The target was the bacterial Co2+/Mg2+ efflux protein ApaG.

Target sequence: METGHSDTVTDGIRVRVAAQYLADQSDPDRNEYQYVYRVILTNEGTRPAKLLSRHWVIRDAHNETREVRGPGVVGEQPELVPGASFEYMSRCPLRTEWGTMEGSYRFVRPDGTFFDASIGRFFLARTAAPLSALAPS

Starting binder sequence: MTDEELKKLVRELQAVYRPLYRAAKRVERLAARGPDSPETRRAIRTLKKLIKIFEKLLAKYPPDQ

Backbone model:
Amino acid sequence: METGHSDTVTDGIRVRVAAQYLADQSDPDRNEYQYVYRVILTNEGTRPAKLLSRHWVIRDAHNETREVRGPGVVGEQPELVPGASFEYMSRCPLRTEWGTMEGSYRFVRPDGTFFDASIGRFFLARTAAPLSALAPS
Amino acid sequence: MTDEELKKLVRELQAVYRPLYRAAKRVERLAARGPDSPETRRAIRTLKKLIKIFEKLLAKYPPDQ
């Protein structure tokens, strides 16, 4: 059973995420827990969409929440034509041994309309599946 | 960090991820046939080296993207 992944579709945009604990970058004695997550965005619809911004909701084991909002992802605002994918990796620091991430990506269509593609909640846990749970695109 | 430096780092991470994925799948296949074989042990050592390289690159990368 794999934990630490999610797969959601909103208006033709598929968001797949998988997360893994980074033992060498963590220090449990100092309550420093590092996780990597890999995101694959795929346009399964028939119209282009451009990613404008991200919104993360990060919850730790003490039920404390932090939110991150920012333009783009990894310095980019990719436009996904039908059939295209964009993938990237990032990391999430936690002060607890486990937590969750969820959120959304704001996209715009060529006609200027916006929508938010959901990021399904996934766990950040030391027993999470390896990054290889998602095949490279 | 500049946008160009960030783009270069992203490309480096992706370049390491592909061989990392292949190494992980190779370990999975070999272990299913003989978990203690010399081939499996060598594959695990290669995977561990790739994991360390990947984690060093990732540590340079800004969080919460």

All structures and binding effects here were predicted by a model, so experiments might show something different.

## Round 1: V10→A

V10→A, in the binder's first helix, gave a large predicted gain. Both side chains lay against target V74, but with alanine, binder L6 also reached target G75 and binder Q14 reached target M89. Binder Y17 lost a hydrogen bond to the target L134 backbone. The smaller side chain may have let the helix settle closer to the surface. The change was carried forward.

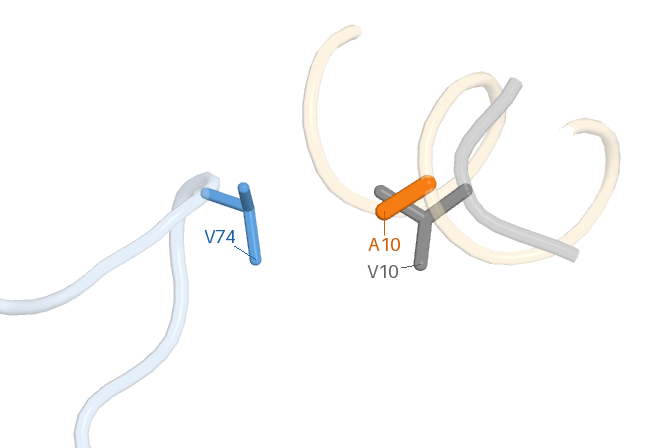
V10→A beside target V74, with the old side chain in gray, the new one in orange and the target in blue. In every panel, a dashed line is a polar contact in that particular model; the discussion ignores those that don't recur across predictions.

## Round 2: L6→R + Y17→F

For L6→R + Y17→F, both in the first helix, the predicted effect was strongly negative. Arginine kept leucine's contacts with target V74 and G75, placing a charge beside a nonpolar patch. Phenylalanine stayed against target R38, M89 and L131 and added P136, but lacked the hydroxyl that had bonded to the S132 backbone. Binder Q14 also lost its hydrogen bond to target E87. Either change could have been responsible, and neither was kept.

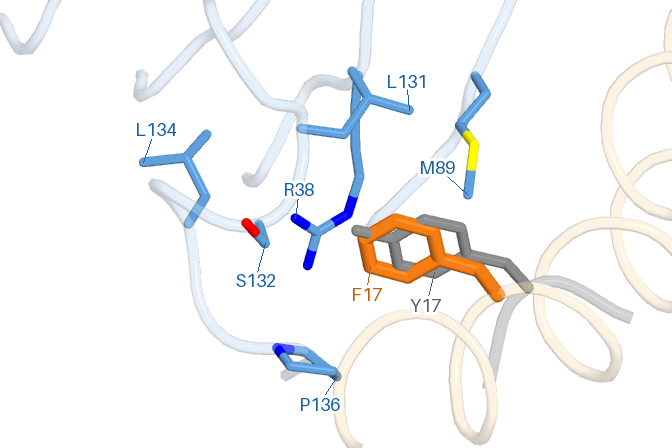
Y17→F among target R38, M89, L131, S132 and P136.

## Round 3: A10→G + E28→D

The first-helix pair A10→G + E28→D was predicted to destabilize the complex and was dropped. Glycine gave up alanine's contact with target V74, while aspartate lost glutamate's marginal touch on target S132. Binder Q14 came away from target E87 and M89, although binder L20 and I51 gained contact with target L131. Glycine's missing methyl group and poor helix propensity offered a plausible cause, but it was not tested alone.

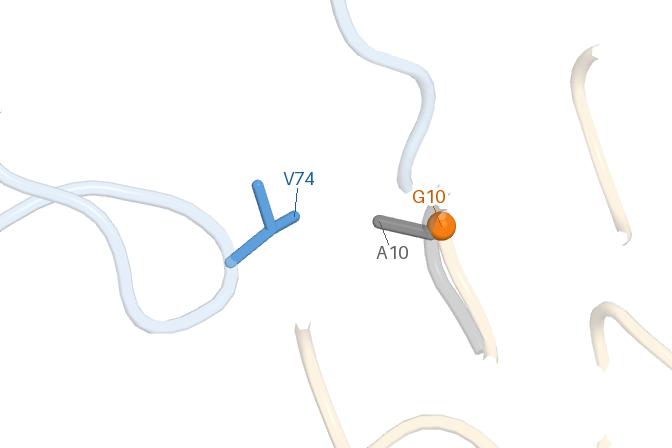
A10→G next to target V74.

## Round 4: L13→K

L13→K, in the first helix, brought a large predicted loss. Leucine had rested against target M89, and the lysine variant could not be placed reliably on the target. A likely reason was the cost of burying a charge against methionine. Leucine stayed.

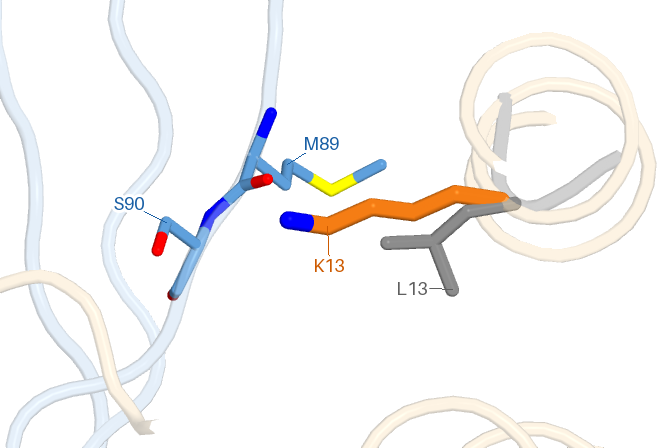
L13→K laid onto the earlier design's pose, near target M89 and S90.

## Round 5: L6→F + A59→R

L6→F + A59→R, one change in each helix, was predicted to be highly deleterious. Binder L6 had covered target V74 and G75, while binder A59 had only grazed target Q25 and R91. No dependable binding arrangement emerged. The ring may have crowded the target's V74 loop, or the arginine may have been repelled by target R91. Both changes were discarded.

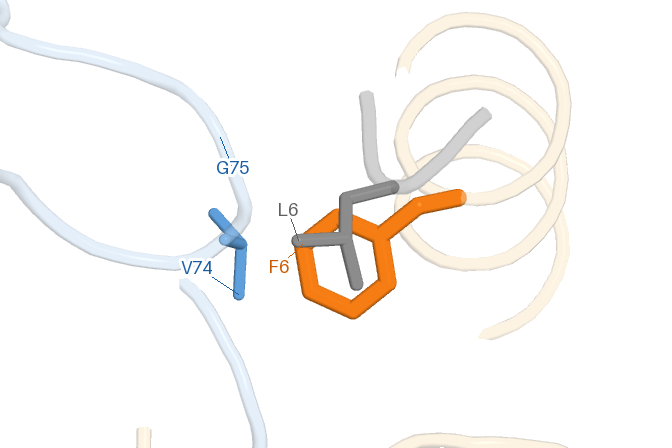
L6→F beside target V74 and G75.

## Round 6: D3→Q + Y17→D

A large predicted loss followed D3→Q + Y17→D in the first helix. Binder D3 had touched target G75, and binder Y17 had spanned target R38, M89 and L131 while bonding to the S132 backbone. The variant's position on the target was uncertain. A short, charged aspartate would be a poor replacement for a ring against methionine and leucine, though the change at binder position 3 may also have contributed. The pair was set aside.

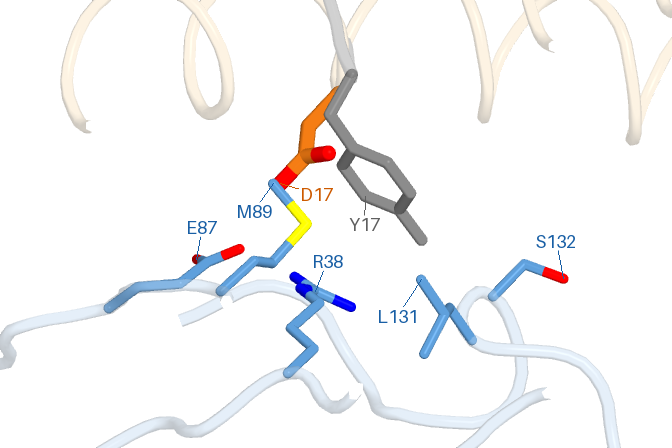
Y17→D superimposed on the earlier design's pose, with target R38, E87, M89, L131 and S132.

## Round 7: K7→M + F54→Q

K7→M + F54→Q was predicted to destabilize the complex greatly. In the first helix, binder K7 had lain along target G75 and E76; in the second, binder F54 had met target V36 and M89. The model gave no trustworthy geometry for the variant. It may have suffered from a polar amide on a hydrophobic patch, from losing a positive charge near target E76, or from both. Neither change was retained.

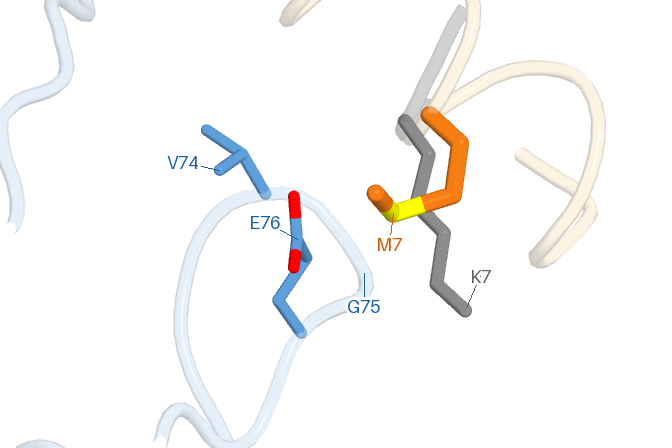
K7→M laid onto the earlier design's pose, by target V74, G75 and E76.

## Round 8: Q65→G

Q65→G, at the binder's C-terminus, was predicted to be neutral. Glutamine had contacted target V74 and S90 and hydrogen-bonded to the V74 backbone, while its own backbone bonded to target Y37, R54, W56, Y88 and S90. Glycine's backbone bonded to target R66 instead. Binder D64 lost its salt bridge to that arginine but gained hydrogen bonds to target Y37, suggesting that the tail compensated by rearranging. The best design so far still carried only V10→A.

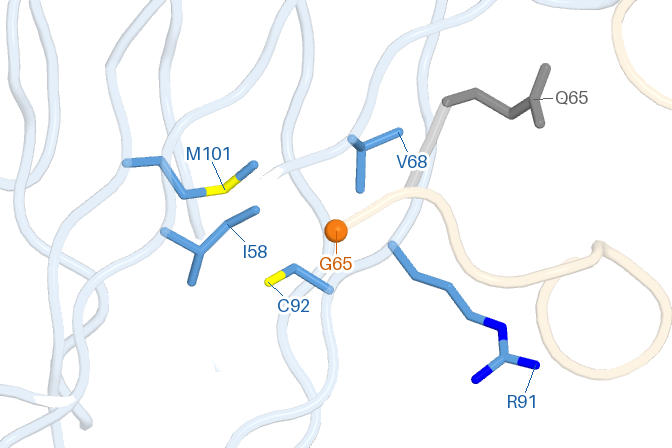
Q65→G with the old binder laid onto the new pose, near target I58, V68, R91, C92 and M101.

## Round 9: Y61→M

Y61→M, in the loop after the second helix, was predicted to be strongly beneficial. Tyrosine had touched target V74, M89 and S90. Methionine retained only the V74 contact and the backbone hydrogen bond to target R91, and binder L13 lost contact with target M89. The contacts did not explain the gain, although a slimmer, flexible side chain might have fitted with less strain. Y61→M joined V10→A in the best design so far.

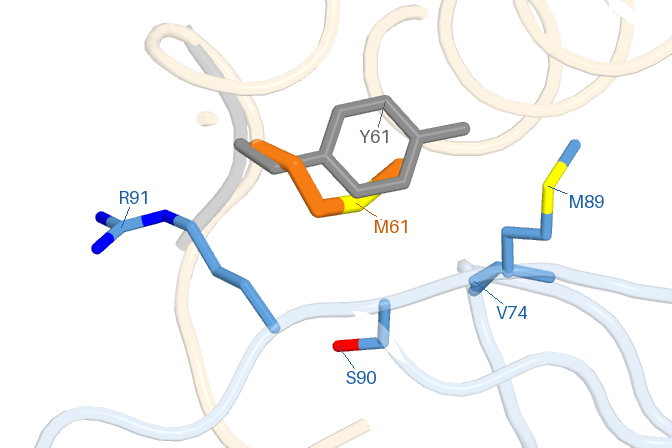
Y61→M among target V74, M89, S90 and R91.

## Round 10: L6→M

With L6→M in the first helix, the predicted effect was negligible. Methionine covered target V74 and G75 as leucine had, while binder L58 lost contact with target L22. A nonpolar side chain of similar size seemed to serve equally well, and leucine was retained.

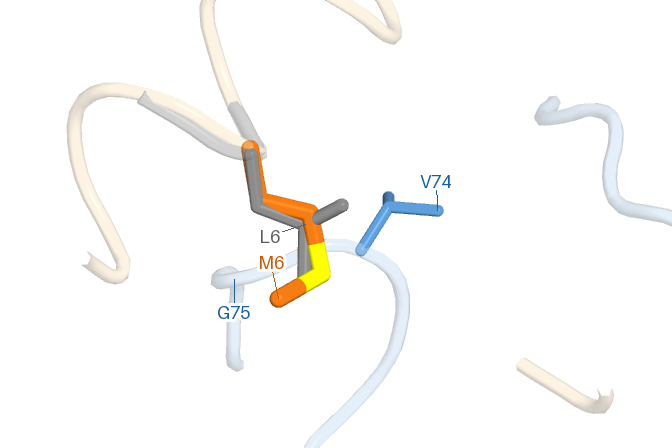
L6→M against target V74 and G75.

## Round 11: L6→R + Y17→V

L6→R + Y17→V produced a large predicted loss. In the first helix, arginine still met target V74 and G75, but valine reached only target M89, giving up tyrosine's contacts with R38, L131 and P136 and its hydrogen bond to the L131 backbone. The salt bridge from binder R11 to target E76 also disappeared. Valine looked too short for the site, but the accompanying arginine prevented a clean attribution. Neither was kept.

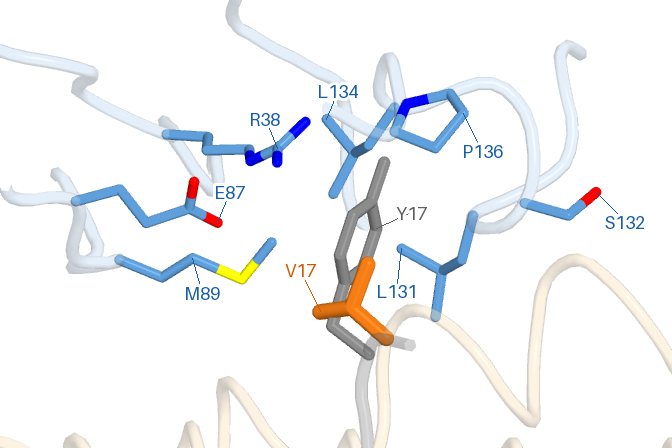
Y17→V with target R38, M89, L131 and P136.

## Round 12: Y17→W

Y17→W alone was predicted to be neutral. From the middle of the first helix, tryptophan kept the contacts with target R38, M89 and L131, but lost P136 and the hydrogen bond to the L131 backbone. This suggested that a broad aromatic surface mattered more than that bond, or that the larger ring made up for it. Tyrosine stayed.

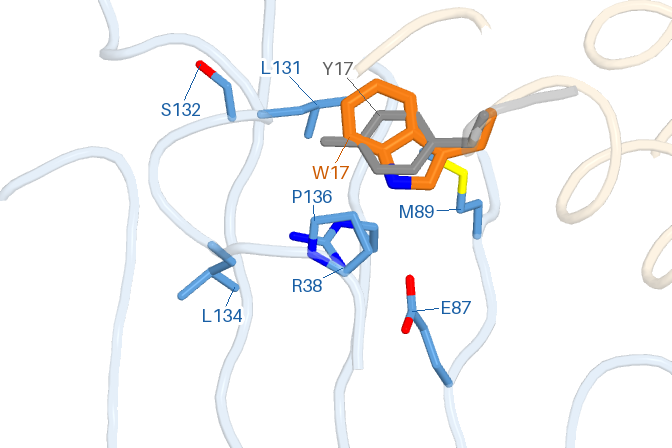
Y17→W surrounded by target R38, M89, L131 and P136.

## Round 13: R11→P

The predicted effect of R11→P was negative. Arginine had formed a salt bridge with target E76, whereas proline made no lasting contact. Proline also lacks the amide hydrogen used in helical bonding, so it may have disturbed the first helix. New contacts from binder L13 to target M89 and binder R18 to target S137 apparently did not compensate, and the change was dropped.

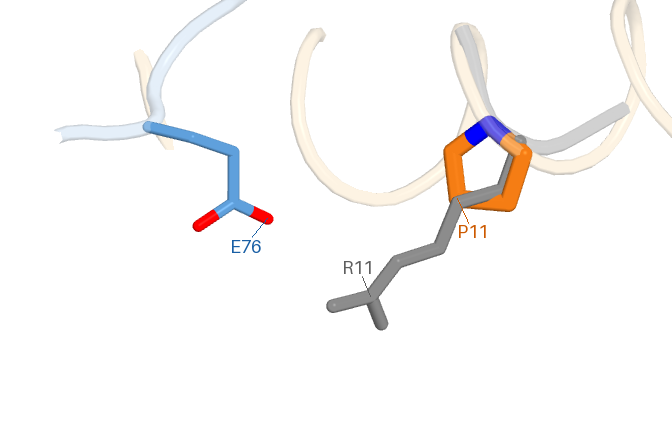
R11→P near target E76.

## Round 14: R18→E

R18→E, a charge reversal in the first helix, gave neither a predicted gain nor a loss. Arginine had only brushed target P136, and glutamate had no consistent partner. The position seemed too peripheral for its charge to matter much. The best design so far was unchanged.

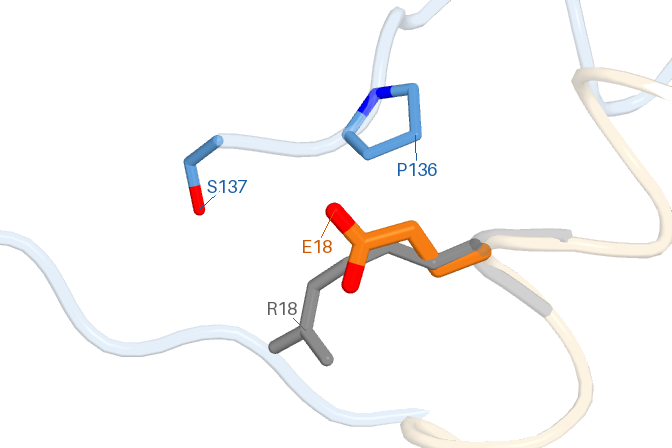
R18→E beside target P136 and S137.

## Round 15: L6→R + Q65→Y

L6→R + Q65→Y, near opposite ends of the binder's sequence, was predicted to be severely deleterious. Arginine kept contact with target V74 but lost G75. Tyrosine only skimmed target Y37, R54, W56, V74 and S90, without the hydrogen bonds of the terminal glutamine, and binder M61 came off target V74. Every variant with L6→R had fared much worse, which made it suspect, but it never appeared alone. The pair was discarded.

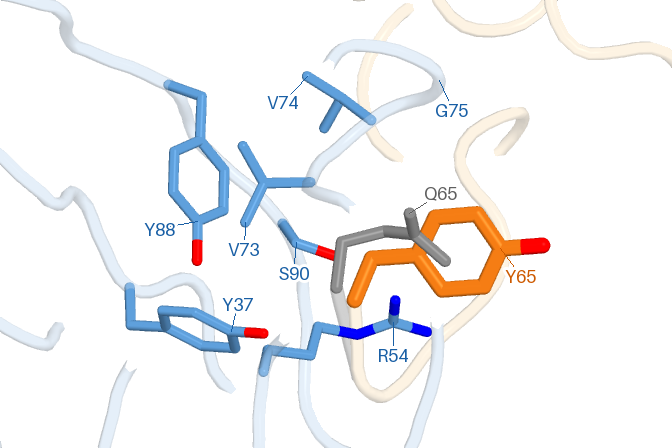
Q65→Y among target Y37, R54, V74, Y88 and S90.

## Round 16: Q65→H

On its own, Q65→H was predicted to destabilize the complex. The terminal histidine bonded through its backbone to target V74 and S90, but glutamine's links to target Y37, R54, W56 and Y88 were gone. Glycine had lost those too without penalty, so the ring may have fitted poorly while also preventing the tail from rearranging. Glutamine was retained.

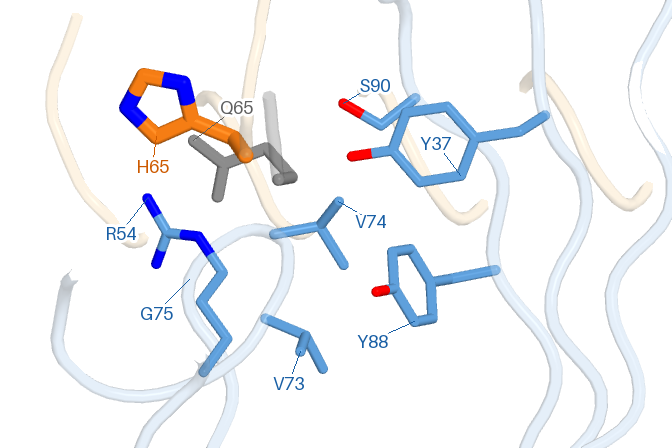
Q65→H with target Y37, R54, V74, Y88 and S90.

## Round 17: Q14→N + D64→F

Q14→N + D64→F was predicted to stabilize the complex. In the first helix, glutamine had leaned on target E87, and the shorter asparagine hydrogen-bonded to that residue's backbone. In the tail, phenylalanine gave up aspartate's salt bridge to target R66 but lay against I58, R66, C92 and P93 as well as V68, preserving the backbone bonds to R54 and R91. The backbones of binder P62 and F64 gained bonds to target S90, while binder Q65 lost its bond to target R54.

Filling a largely hydrophobic pocket plausibly outweighed the salt bridge, although the two changes were not separated. Both entered the best design so far.

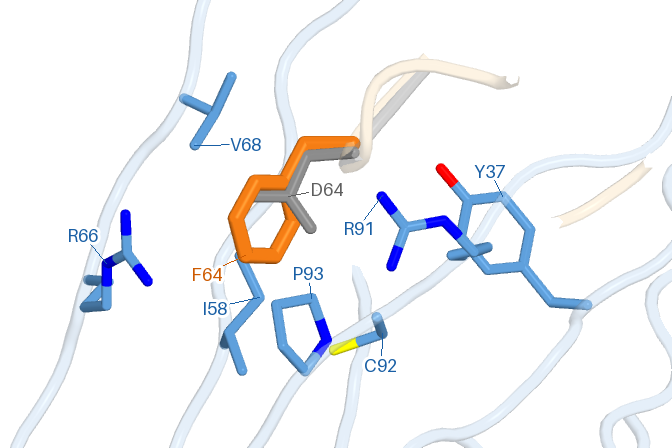
D64→F among target I58, R66, V68, C92 and P93.

## Round 18: D3→L + F64→R

For D3→L + F64→R, the predicted loss was large. Binder D3, early in the first helix, had touched target G75, and binder F64 had occupied the pocket around target I58 and V68. The variant could not be positioned with any certainty. Arginine would bring a positive charge into that pocket beside target R66, a likely mismatch, though a cost from the leucine could not be excluded. Neither change was carried forward.

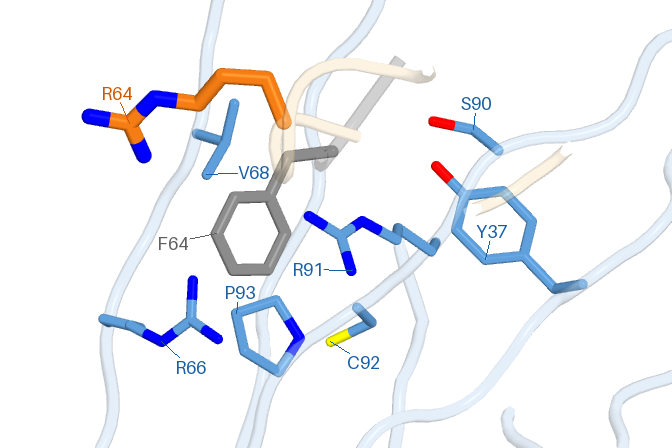
F64→R near target R66, V68, R91, C92 and P93.

## Round 19: Y21→I

Y21→I, in the first helix, was predicted to be neutral. Tyrosine had contacted target S132, A135 and P136, whereas isoleucine reached only S132. Binder Y17 lost contacts with target L131, S132 and P136 but gained L134, and binder L20 and I51 picked up target L131. This end of the target seemed able to accept alternative packing. The change was not kept.

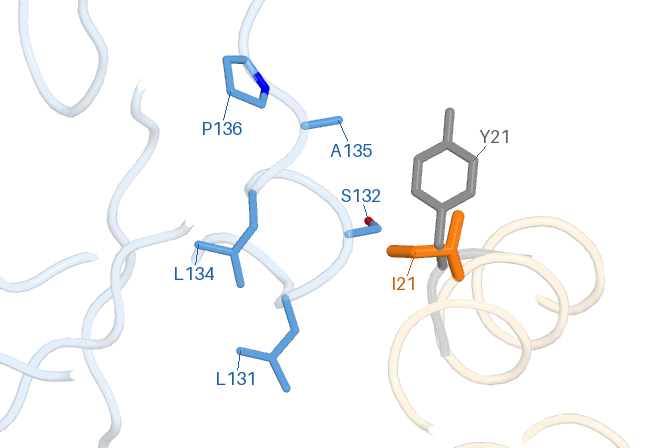
Y21→I beside target L131, S132, L134, A135 and P136.

## The final design

The best design overall carried V10→A + Q14→N + Y61→M + D64→F. It showed a large predicted gain over the start, and its interface was modelled with confidence.

Final binder sequence: MTDEELKKLARELNAVYRPLYRAAKRVERLAARGPDSPETRRAIRTLKKLIKIFEKLLAKMPPFQ

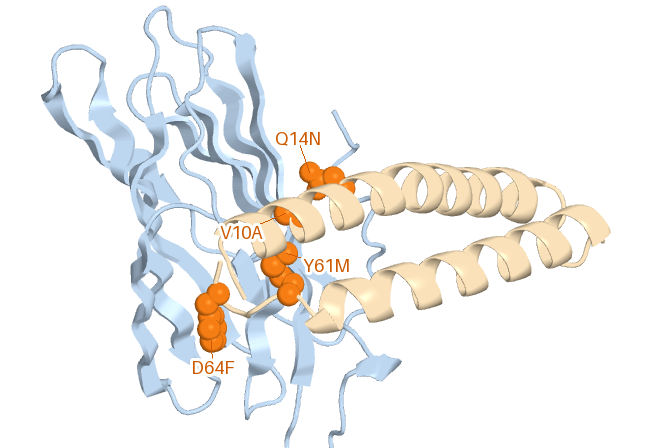
The whole final complex, with the target in pale blue, the binder in pale orange and the side chains that differ from the start as orange spheres.

## What the predictions favored

Along the first helix, the predictions favored nonpolar side chains of fitting size against target V74: leucine or methionine at binder position 6, and alanine over valine at 10. Around target M89 and L131, they favored leucine at binder position 13 and a large aromatic, tyrosine or tryptophan, at 17. Arginine was preferred to proline at binder position 11, near target E76, while positions 18 and 21 tolerated the changes tried. In the second helix, binder F54 and L58 supplied hydrophobic contact.

In the binder's tail, which hydrogen-bonded through its backbone to target S90 and R91, the predictions favored methionine over tyrosine at 61 and glutamine or glycine at 65. Phenylalanine at binder position 64, in the pocket by target I58 and V68, was favored together with asparagine at 14.

The clearest things to avoid in the binder were lysine at 13, proline at 11 and histidine at 65. With less certainty, since they came in pairs, the predictions also disfavored arginine or phenylalanine at 6, glycine at 10, small or charged residues at 17, a polar residue at 54 and arginine at 64.